Nanobody substitutions against a bacterial TusA family sulfurtransferase

The surface covered by this nanobody spans a helix and the neighbouring strands and loops of a bacterial TusA family sulfurtransferase. Arginines line the helix, leucine, isoleucine and proline side chains lie alongside them, and aspartates sit at the start of the helix and in a nearby loop. Every structure and outcome here is computed, and nothing comes from a binding measurement.

Target sequence: MTIHADHDIDITGEVCPMTFVRTKLRLERMQPGQVLRVRLKGDEPLRNVPRAARDEGHVILGIEPLDDIHIVLIRRK

Starting nanobody: QVQLQESGGGLVQPGGSLRLSCAASGGISSSDSMSWVRQAPGEGREWVSSIFLGIDETFYADSVKGRFTIARDNVKNTLYLLMDSLKSDDTAVYYCAKVSPSGSSPSRLHWGQGTQVTVSS

In silico complex, binder last:
Amino acid sequence: MTIHADHDIDITGEVCPMTFVRTKLRLERMQPGQVLRVRLKGDEPLRNVPRAARDEGHVILGIEPLDDIHIVLIRRK
Amino acid sequence: QVQLQESGGGLVQPGGSLRLSCAASGGISSSDSMSWVRQAPGEGREWVSSIFLGIDETFYADSVKGRFTIARDNVKNTLYLLMDSLKSDDTAVYYCAKVSPSGSSPSRLHWGQGTQVTVSS
């Protein structure tokens, strides 16, 4: 079953550190429990974004490979 | 070219256990990330678990957290999914995926052919 996302961001055009910064800022504007779907591309964001979000207390609901990008689903703490 | 071959699927009763294996013919690098993804009949693919080998980080879907364990064996170039407390909802074809860094190019995504897990009450 597909997880419903309340908000979306596309950071496929971003480079470190803006990949995580944009994700963090978006999460901070959401209500607790809401789900953010993040589209990202490249090895560094793939390794850093899920780990950094979890380190800040958010829940990683999915890390889905899709061709040359990944979809990361994050539930705001 | 990298070949991924899953094995270890089968028919099991609810509450049972299975260990899936994913053999990587091209090897497993500390720079790789590897994942298990499953697909039930008539459904889209569902992410199950990922491991980021270089930083030794693991992630699990909420539906499997506490019941499934992703692990690897570097000597055998094999990724495992240890499944405990299986439920009928876990019935699916389980696929292994590997993403290898490419530097300035998109990372290469490789999929296995899948192994069937059936949990029947």

Numbering runs sequentially along each chain and follows no antibody scheme. All substitutions are in the binder, and each design is built on the incumbent, the best design so far.

Design 1 makes P101R in CDR3, where the proline rests against target D43. Variant P101R is predicted to be strongly affinity-lowering, and the starting nanobody remains the incumbent. No reliable binding pose emerges. Arginine could in principle pair with the aspartate, but the compact shape of proline, or its restraint on the loop, may matter more.

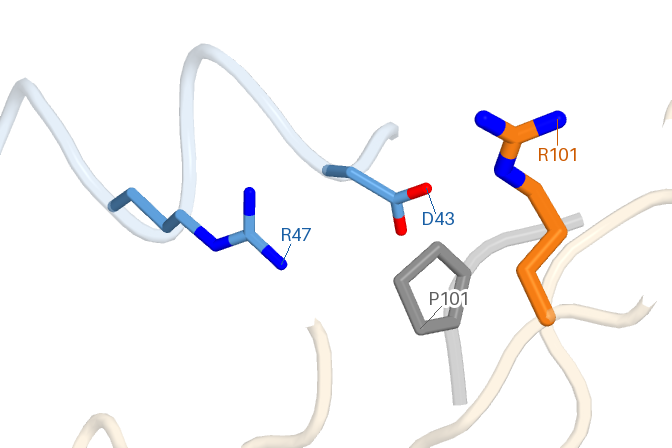
P101R laid onto the earlier design's pose, with the old side chain gray, the new one orange, and target D43 and R47 blue. In every panel, a dashed line is a polar contact in that particular model; the description keeps to bonds found in a majority of the models.

Design 2 makes F59Q in CDR2. The phenylalanine lies between helix and strand, touching target P50, R51, R54, I60 and I63. Relative to the incumbent, F59Q greatly weakens the predicted association and is dropped. The binder can no longer be placed with confidence, probably because a flexible amide is a poor substitute for a ring on this largely nonpolar patch.

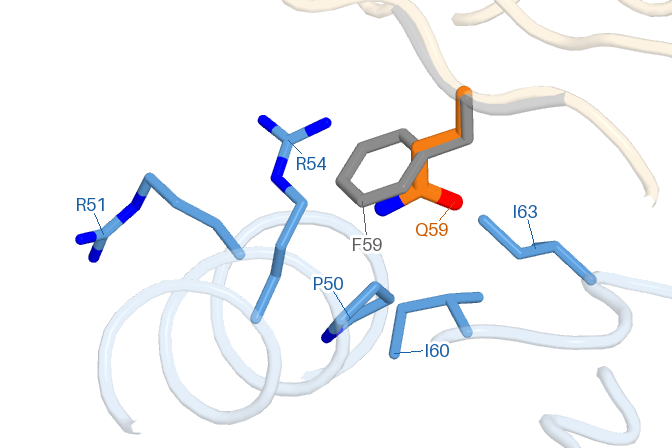
F59Q laid onto the earlier design's pose, with target P50, R51, R54, I60 and I63.

Design 3 makes P101Y, putting an aromatic ring in place of the CDR3 proline that meets target D43. In this binder, P101Y sharply reduces predicted binding and is not kept. Its pose is uncertain, so there are no new contacts to interpret. Added bulk and a less constrained loop are both plausible causes.

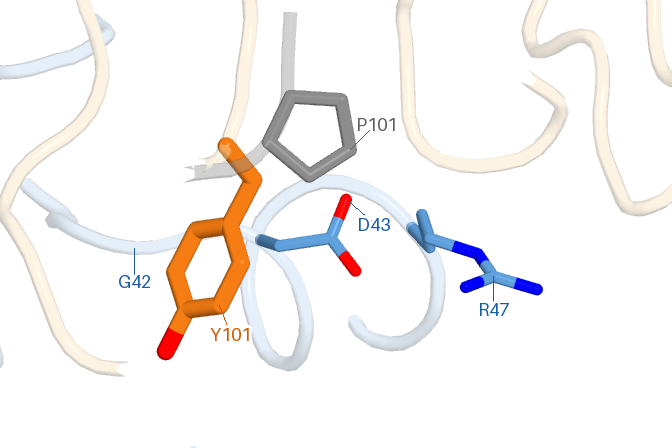
P101Y with target G42, D43 and R47.

Design 4 makes S33L+L109T. Binder S33 in CDR1 only grazes target L46, while binder L109 in CDR3 lies against target P65 and D67. The computed outcome for engagement of the target is an improvement, and S33L+L109T becomes the incumbent. L33 now packs against target L46, and T109 keeps the contact with target P65 but not D67. Binder W47 loses its hydrogen bond to the backbone of target I63. The new leucine-to-leucine contact is a plausible benefit, but the effects of the two substitutions cannot be separated.

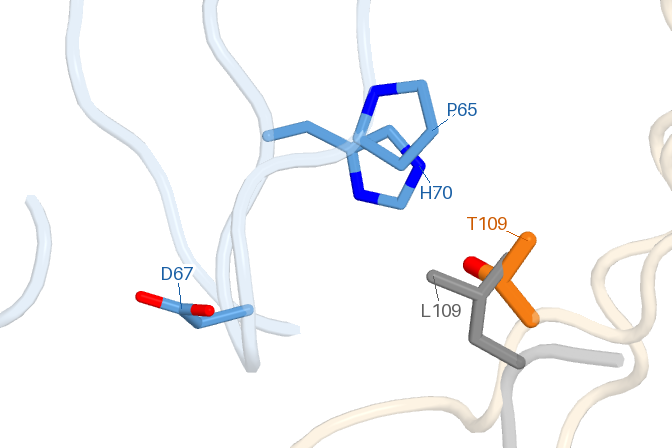
L109T with target P65, D67 and H70.

Design 5 makes P101W, replacing the proline beside target D43 with the largest aromatic side chain. The prediction classes this variant as affinity-lowering, and the incumbent stands. The tryptophan spreads across target G42, D43 and L46. Its wider reach apparently fails to make up for whatever proline contributes to the shape of the loop.

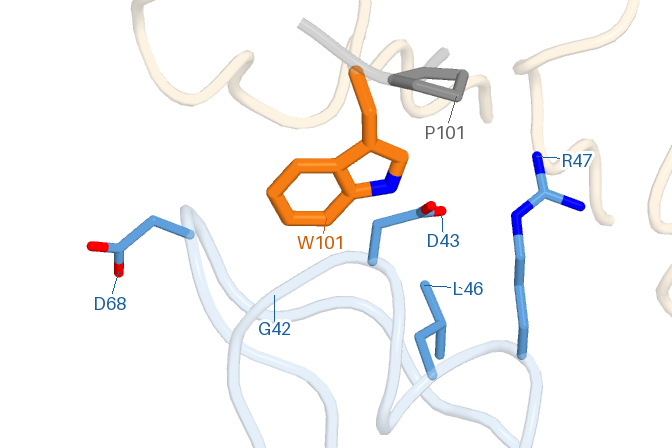
P101W with target G42, D43, L46, R47 and D68.

Design 6 makes G103Y at a CDR3 glycine with no persistent target contact. Compared with the incumbent, G103Y weakens the modelled association and is set aside. The tyrosine finds no lasting partner either, so contacts do not explain the result. The loop may need the backbone freedom of glycine.

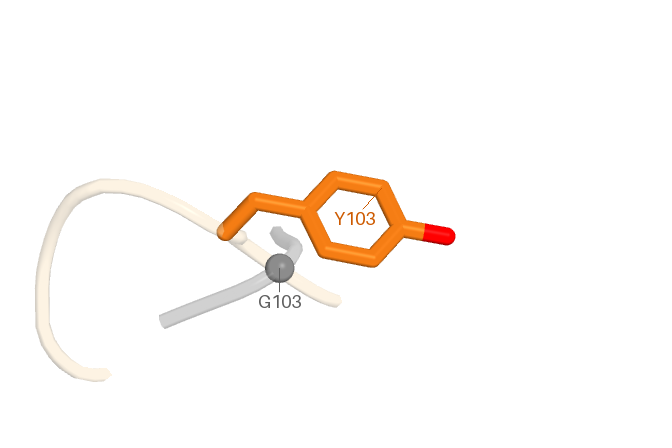
G103Y, with no target residue near enough to draw.

Design 7 makes S31W+V99S. In the incumbent, CDR1 residue S31 just brushes target R47, and CDR3 residue V99 sits against target H70. In this binder, the pair reduces predicted binding, and neither substitution is retained. W31 lies against target R47, S99 hydrogen bonds to target H70, and binder W47 regains its bond to the backbone of target I63. Trading nonpolar packing at position 99 for a hydrogen bond that competes with water may be costly, though the tryptophan could equally be responsible.

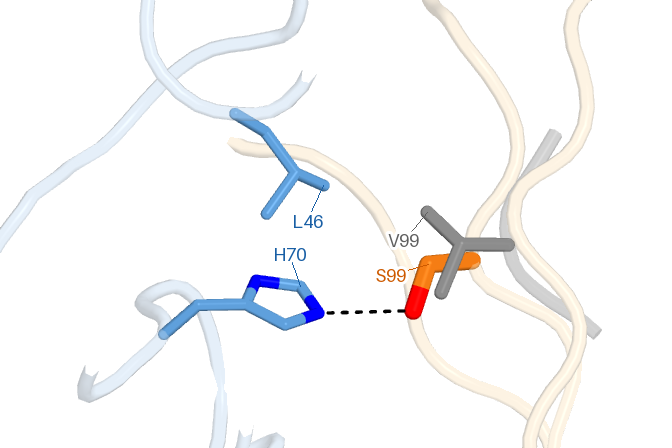
V99S with target L46 and H70.

Design 8 makes P101E, placing an acid where the proline contacts target D43. The predicted outcome for target engagement is a large loss, leaving the incumbent in place. No dependable pose is found. Repulsion from the aspartate may contribute, but basic and aromatic replacements also lose, which points to removal of the small, rigid proline as the shared problem.

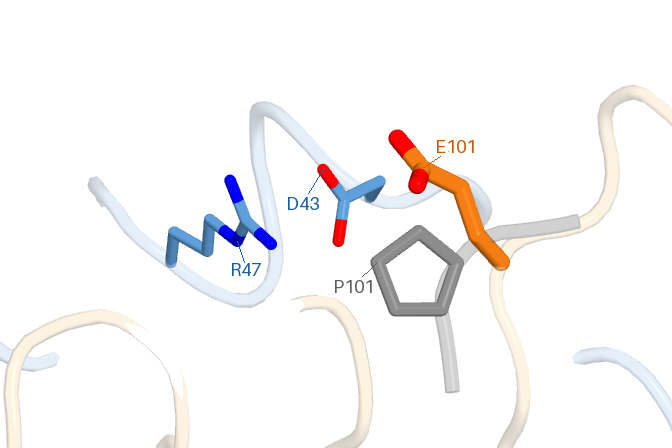
P101E with target D43 and R47.

Design 9 makes F52D in CDR2, where the ring covers L46 and R47 of the target helix. Variant F52D is computed to be affinity-lowering and is discarded. Its position on the target is unresolved. Although the arginine offers an opposite charge, aspartate probably cannot replace the nonpolar cover that phenylalanine gives the leucine and the arginine's hydrocarbon stem.

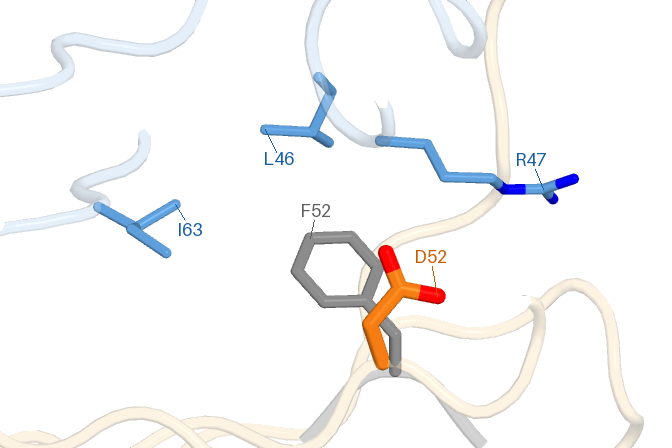
F52D laid onto the earlier design's pose, with target L46, R47 and I63.

Design 10 makes T109N at the CDR3 threonine that touches target P65. Relative to the incumbent, T109N weakens the predicted association, so threonine stays. The asparagine gives up the proline contact and hydrogen bonds to the backbone of target D67. Elsewhere, target D43 gains hydrogen bonds from binder S102 and a salt bridge from binder R108. These polar interactions carry a cost in displaced water and may be worth less than the lost packing.

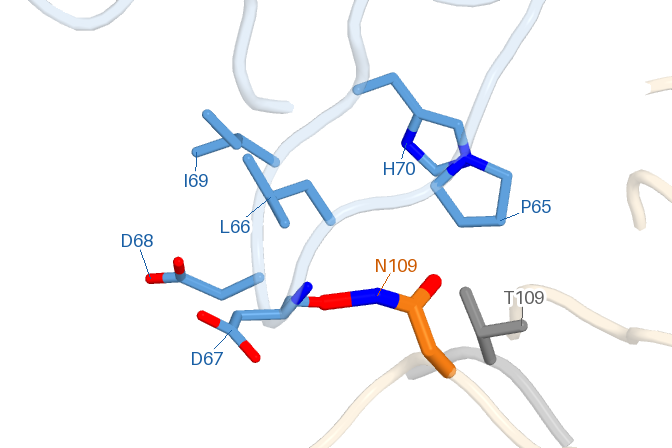
T109N with target P65, L66, D67, D68, I69 and H70.

Design 11 makes F59E. In the incumbent, this CDR2 ring contacts target P50, R54, I60 and I63. In this binder, F59E is expected to reduce binding severely, and it is rejected. As with glutamine, no trustworthy pose results. Even with target arginines nearby, the site seems to call for a hydrophobic side chain.

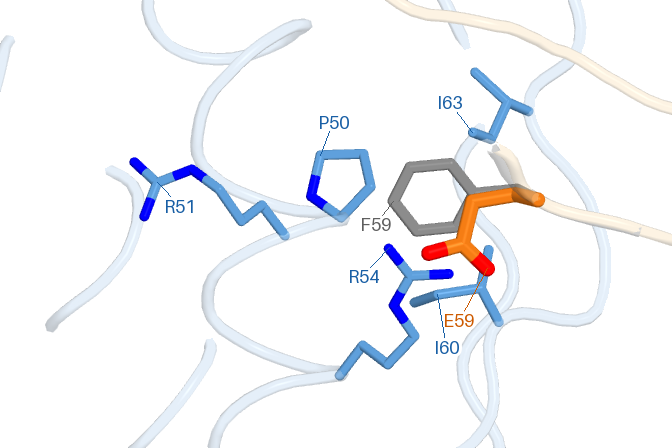
F59E laid onto the earlier design's pose, with target P50, R51, R54, I60 and I63.

Design 12 makes I55L at a CDR2 position with no consistent target contact. The modelled outcome for engagement is an improvement, and I55L joins S33L+L109T in the incumbent. The leucine has no regular partner on the target either. The backbone of binder S102 gains a hydrogen bond to target D43, but that is in another loop, and the contacts give no direct explanation.

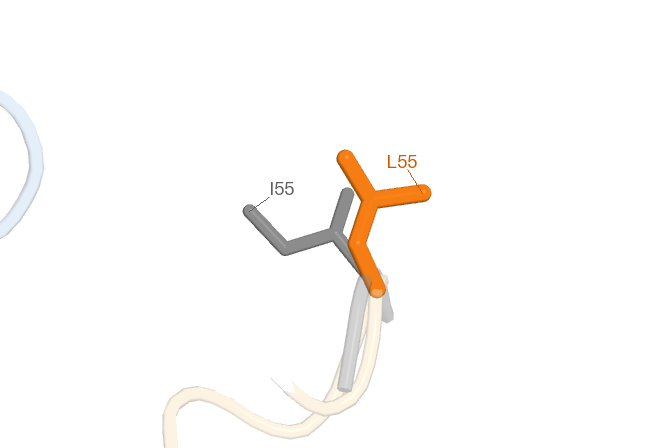
I55L, with no target residue near enough to draw.

Design 13 makes F52L+S102V. Binder F52 rests on target L46 and R47, and the backbone of CDR3 residue S102 bonds to target D43. This variant is predicted to be strongly affinity-lowering, and both substitutions are dropped. The complex has no well-defined pose. Leucine may cover the helix less fully than a ring, or branched valine may disturb CDR3, and this design cannot distinguish the two.

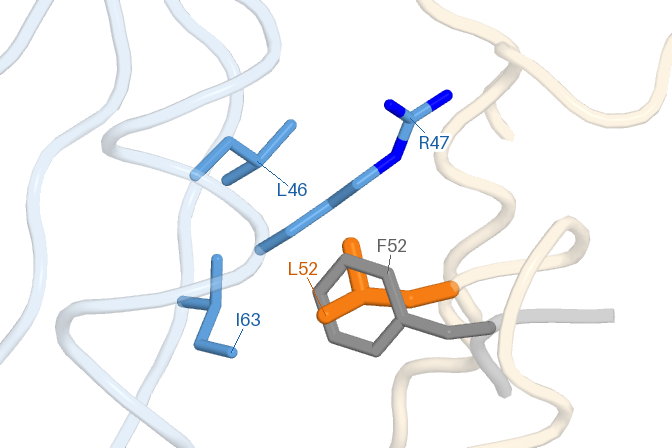
F52L with target L46, R47 and I63.

Design 14 makes F52Y, adding a hydroxyl to the ring that lies over target L46 and R47. Against the incumbent, F52Y weakens the computed association, and phenylalanine stays. Tyrosine preserves the packing and adds a hydrogen bond to the backbone of target L46, so the contacts alone do not account for the loss. Burying the hydroxyl may cost more than its bond returns.

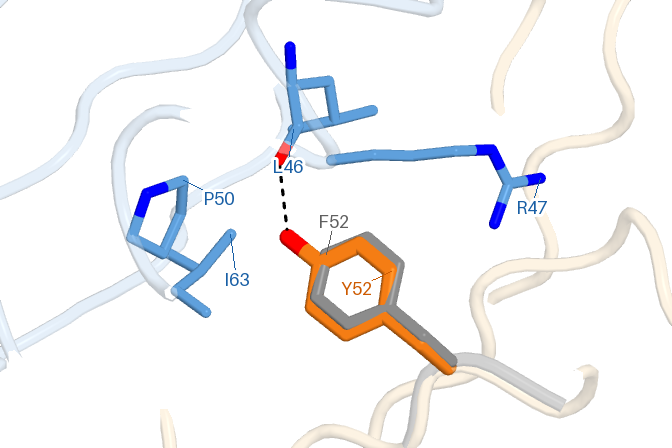
F52Y with target L46, R47, P50 and I63.

Design 15 makes V99Y at the CDR3 valine next to target H70. In this binder, V99Y boosts predicted binding and is carried into the incumbent. The tyrosine keeps target H70 and also reaches target L46. Binder R108 now settles against target D68, forming a salt bridge and a backbone hydrogen bond, while binder S102 and S107 lose their hydrogen bonds to target D43. The ring probably fills space between helix and strand, and the rearranged CDR3 contacts may help too.

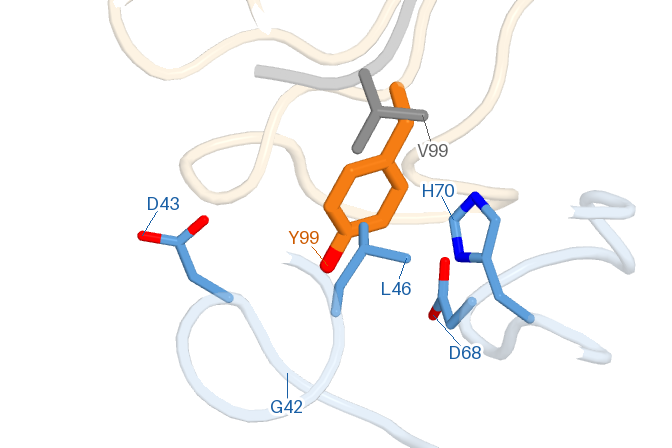
V99Y with target G42, D43, L46, D68 and H70.

Design 16 makes P101Y on this newer incumbent, whose proline still meets target D43. The predicted outcome for engagement is a large loss, and proline is retained. This time the tyrosine has a defined place against target D43, and binder T109 forms a backbone-to-backbone hydrogen bond with target D67. However, binder R108 loses its packing, salt bridge and hydrogen bond with target D68. This supports the inference that proline organizes the surrounding loop.

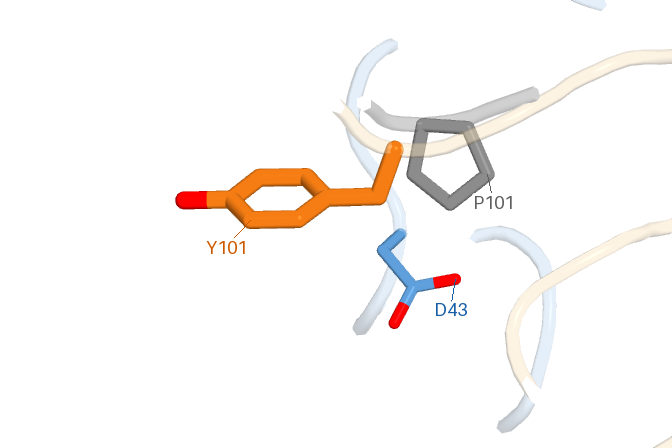
P101Y with target D43.

Design 17 makes L33I in CDR1, where the leucine now touches target L46 and H70. Relative to the incumbent, L33I greatly weakens the predicted association and is not adopted. Isoleucine keeps target L46 but loses H70. Binder F52 gains contact with target I63, while binder R108 loses its packing and salt bridge with target D68. Moving the branch closer to the backbone probably spoils a close fit, even though size and hydrophobicity hardly change.

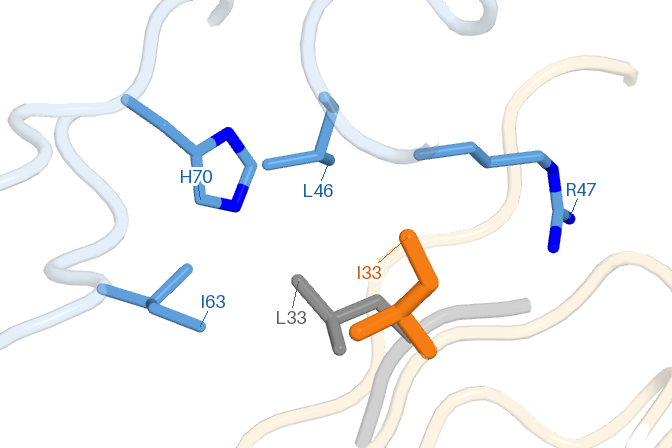
L33I with target L46, R47, I63 and H70.

The best design overall is design 15, which carries S33L+I55L+V99Y+L109T. It is predicted to bind far better than the starting nanobody, and its interface is modelled with confidence.

Final nanobody: QVQLQESGGGLVQPGGSLRLSCAASGGISSSDLMSWVRQAPGEGREWVSSIFLGLDETFYADSVKGRFTIARDNVKNTLYLLMDSLKSDDTAVYYCAKYSPSGSSPSRTHWGQGTQVTVSS

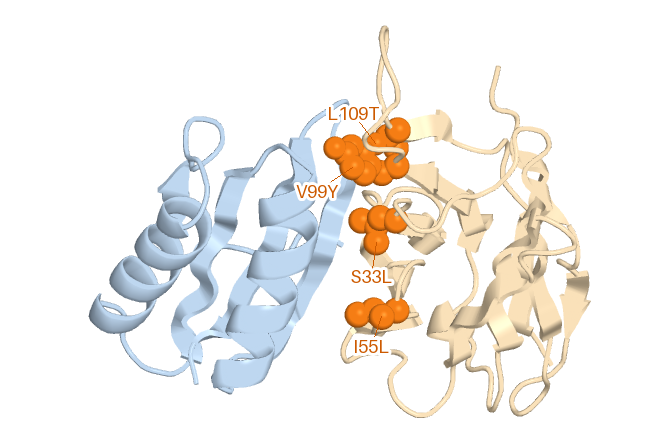
The whole final complex, with the target pale blue, the binder pale orange, and the side chains of S33L, I55L, V99Y and L109T as orange spheres.

For this target, the predictions favor closely fitted nonpolar cover across the helix and strands. Binder position 59 suits phenylalanine, set among target P50, R54, I60 and I63, and position 52 suits phenylalanine over target L46 and R47. Leucine at 33 and tyrosine at 99 share target L46 and H70. The framework extends this cover, with binder W47 on target L61, G62 and I63, and binder W111 joining CDR3 residue T109 on target P65.

Around that packing, the favored design matches the target's charges. Binder E57 pairs with target R51 and R54, binder D62 with target R75, and binder R108 with target D68, although no substitution tests these pairs directly. The predictions also prefer proline at binder position 101, glycine at 103 and leucine at 55, possibly for their effects on loop shape.

They argue against replacing P101, putting polar or acidic side chains at 52 or 59, and assuming that conservative substitutions such as L33I, F52Y or T109N are harmless. Extra hydrogen bonds or a nearby opposite charge do not reliably improve predicted binding here, so the modelled results favor preserving packing and loop geometry first.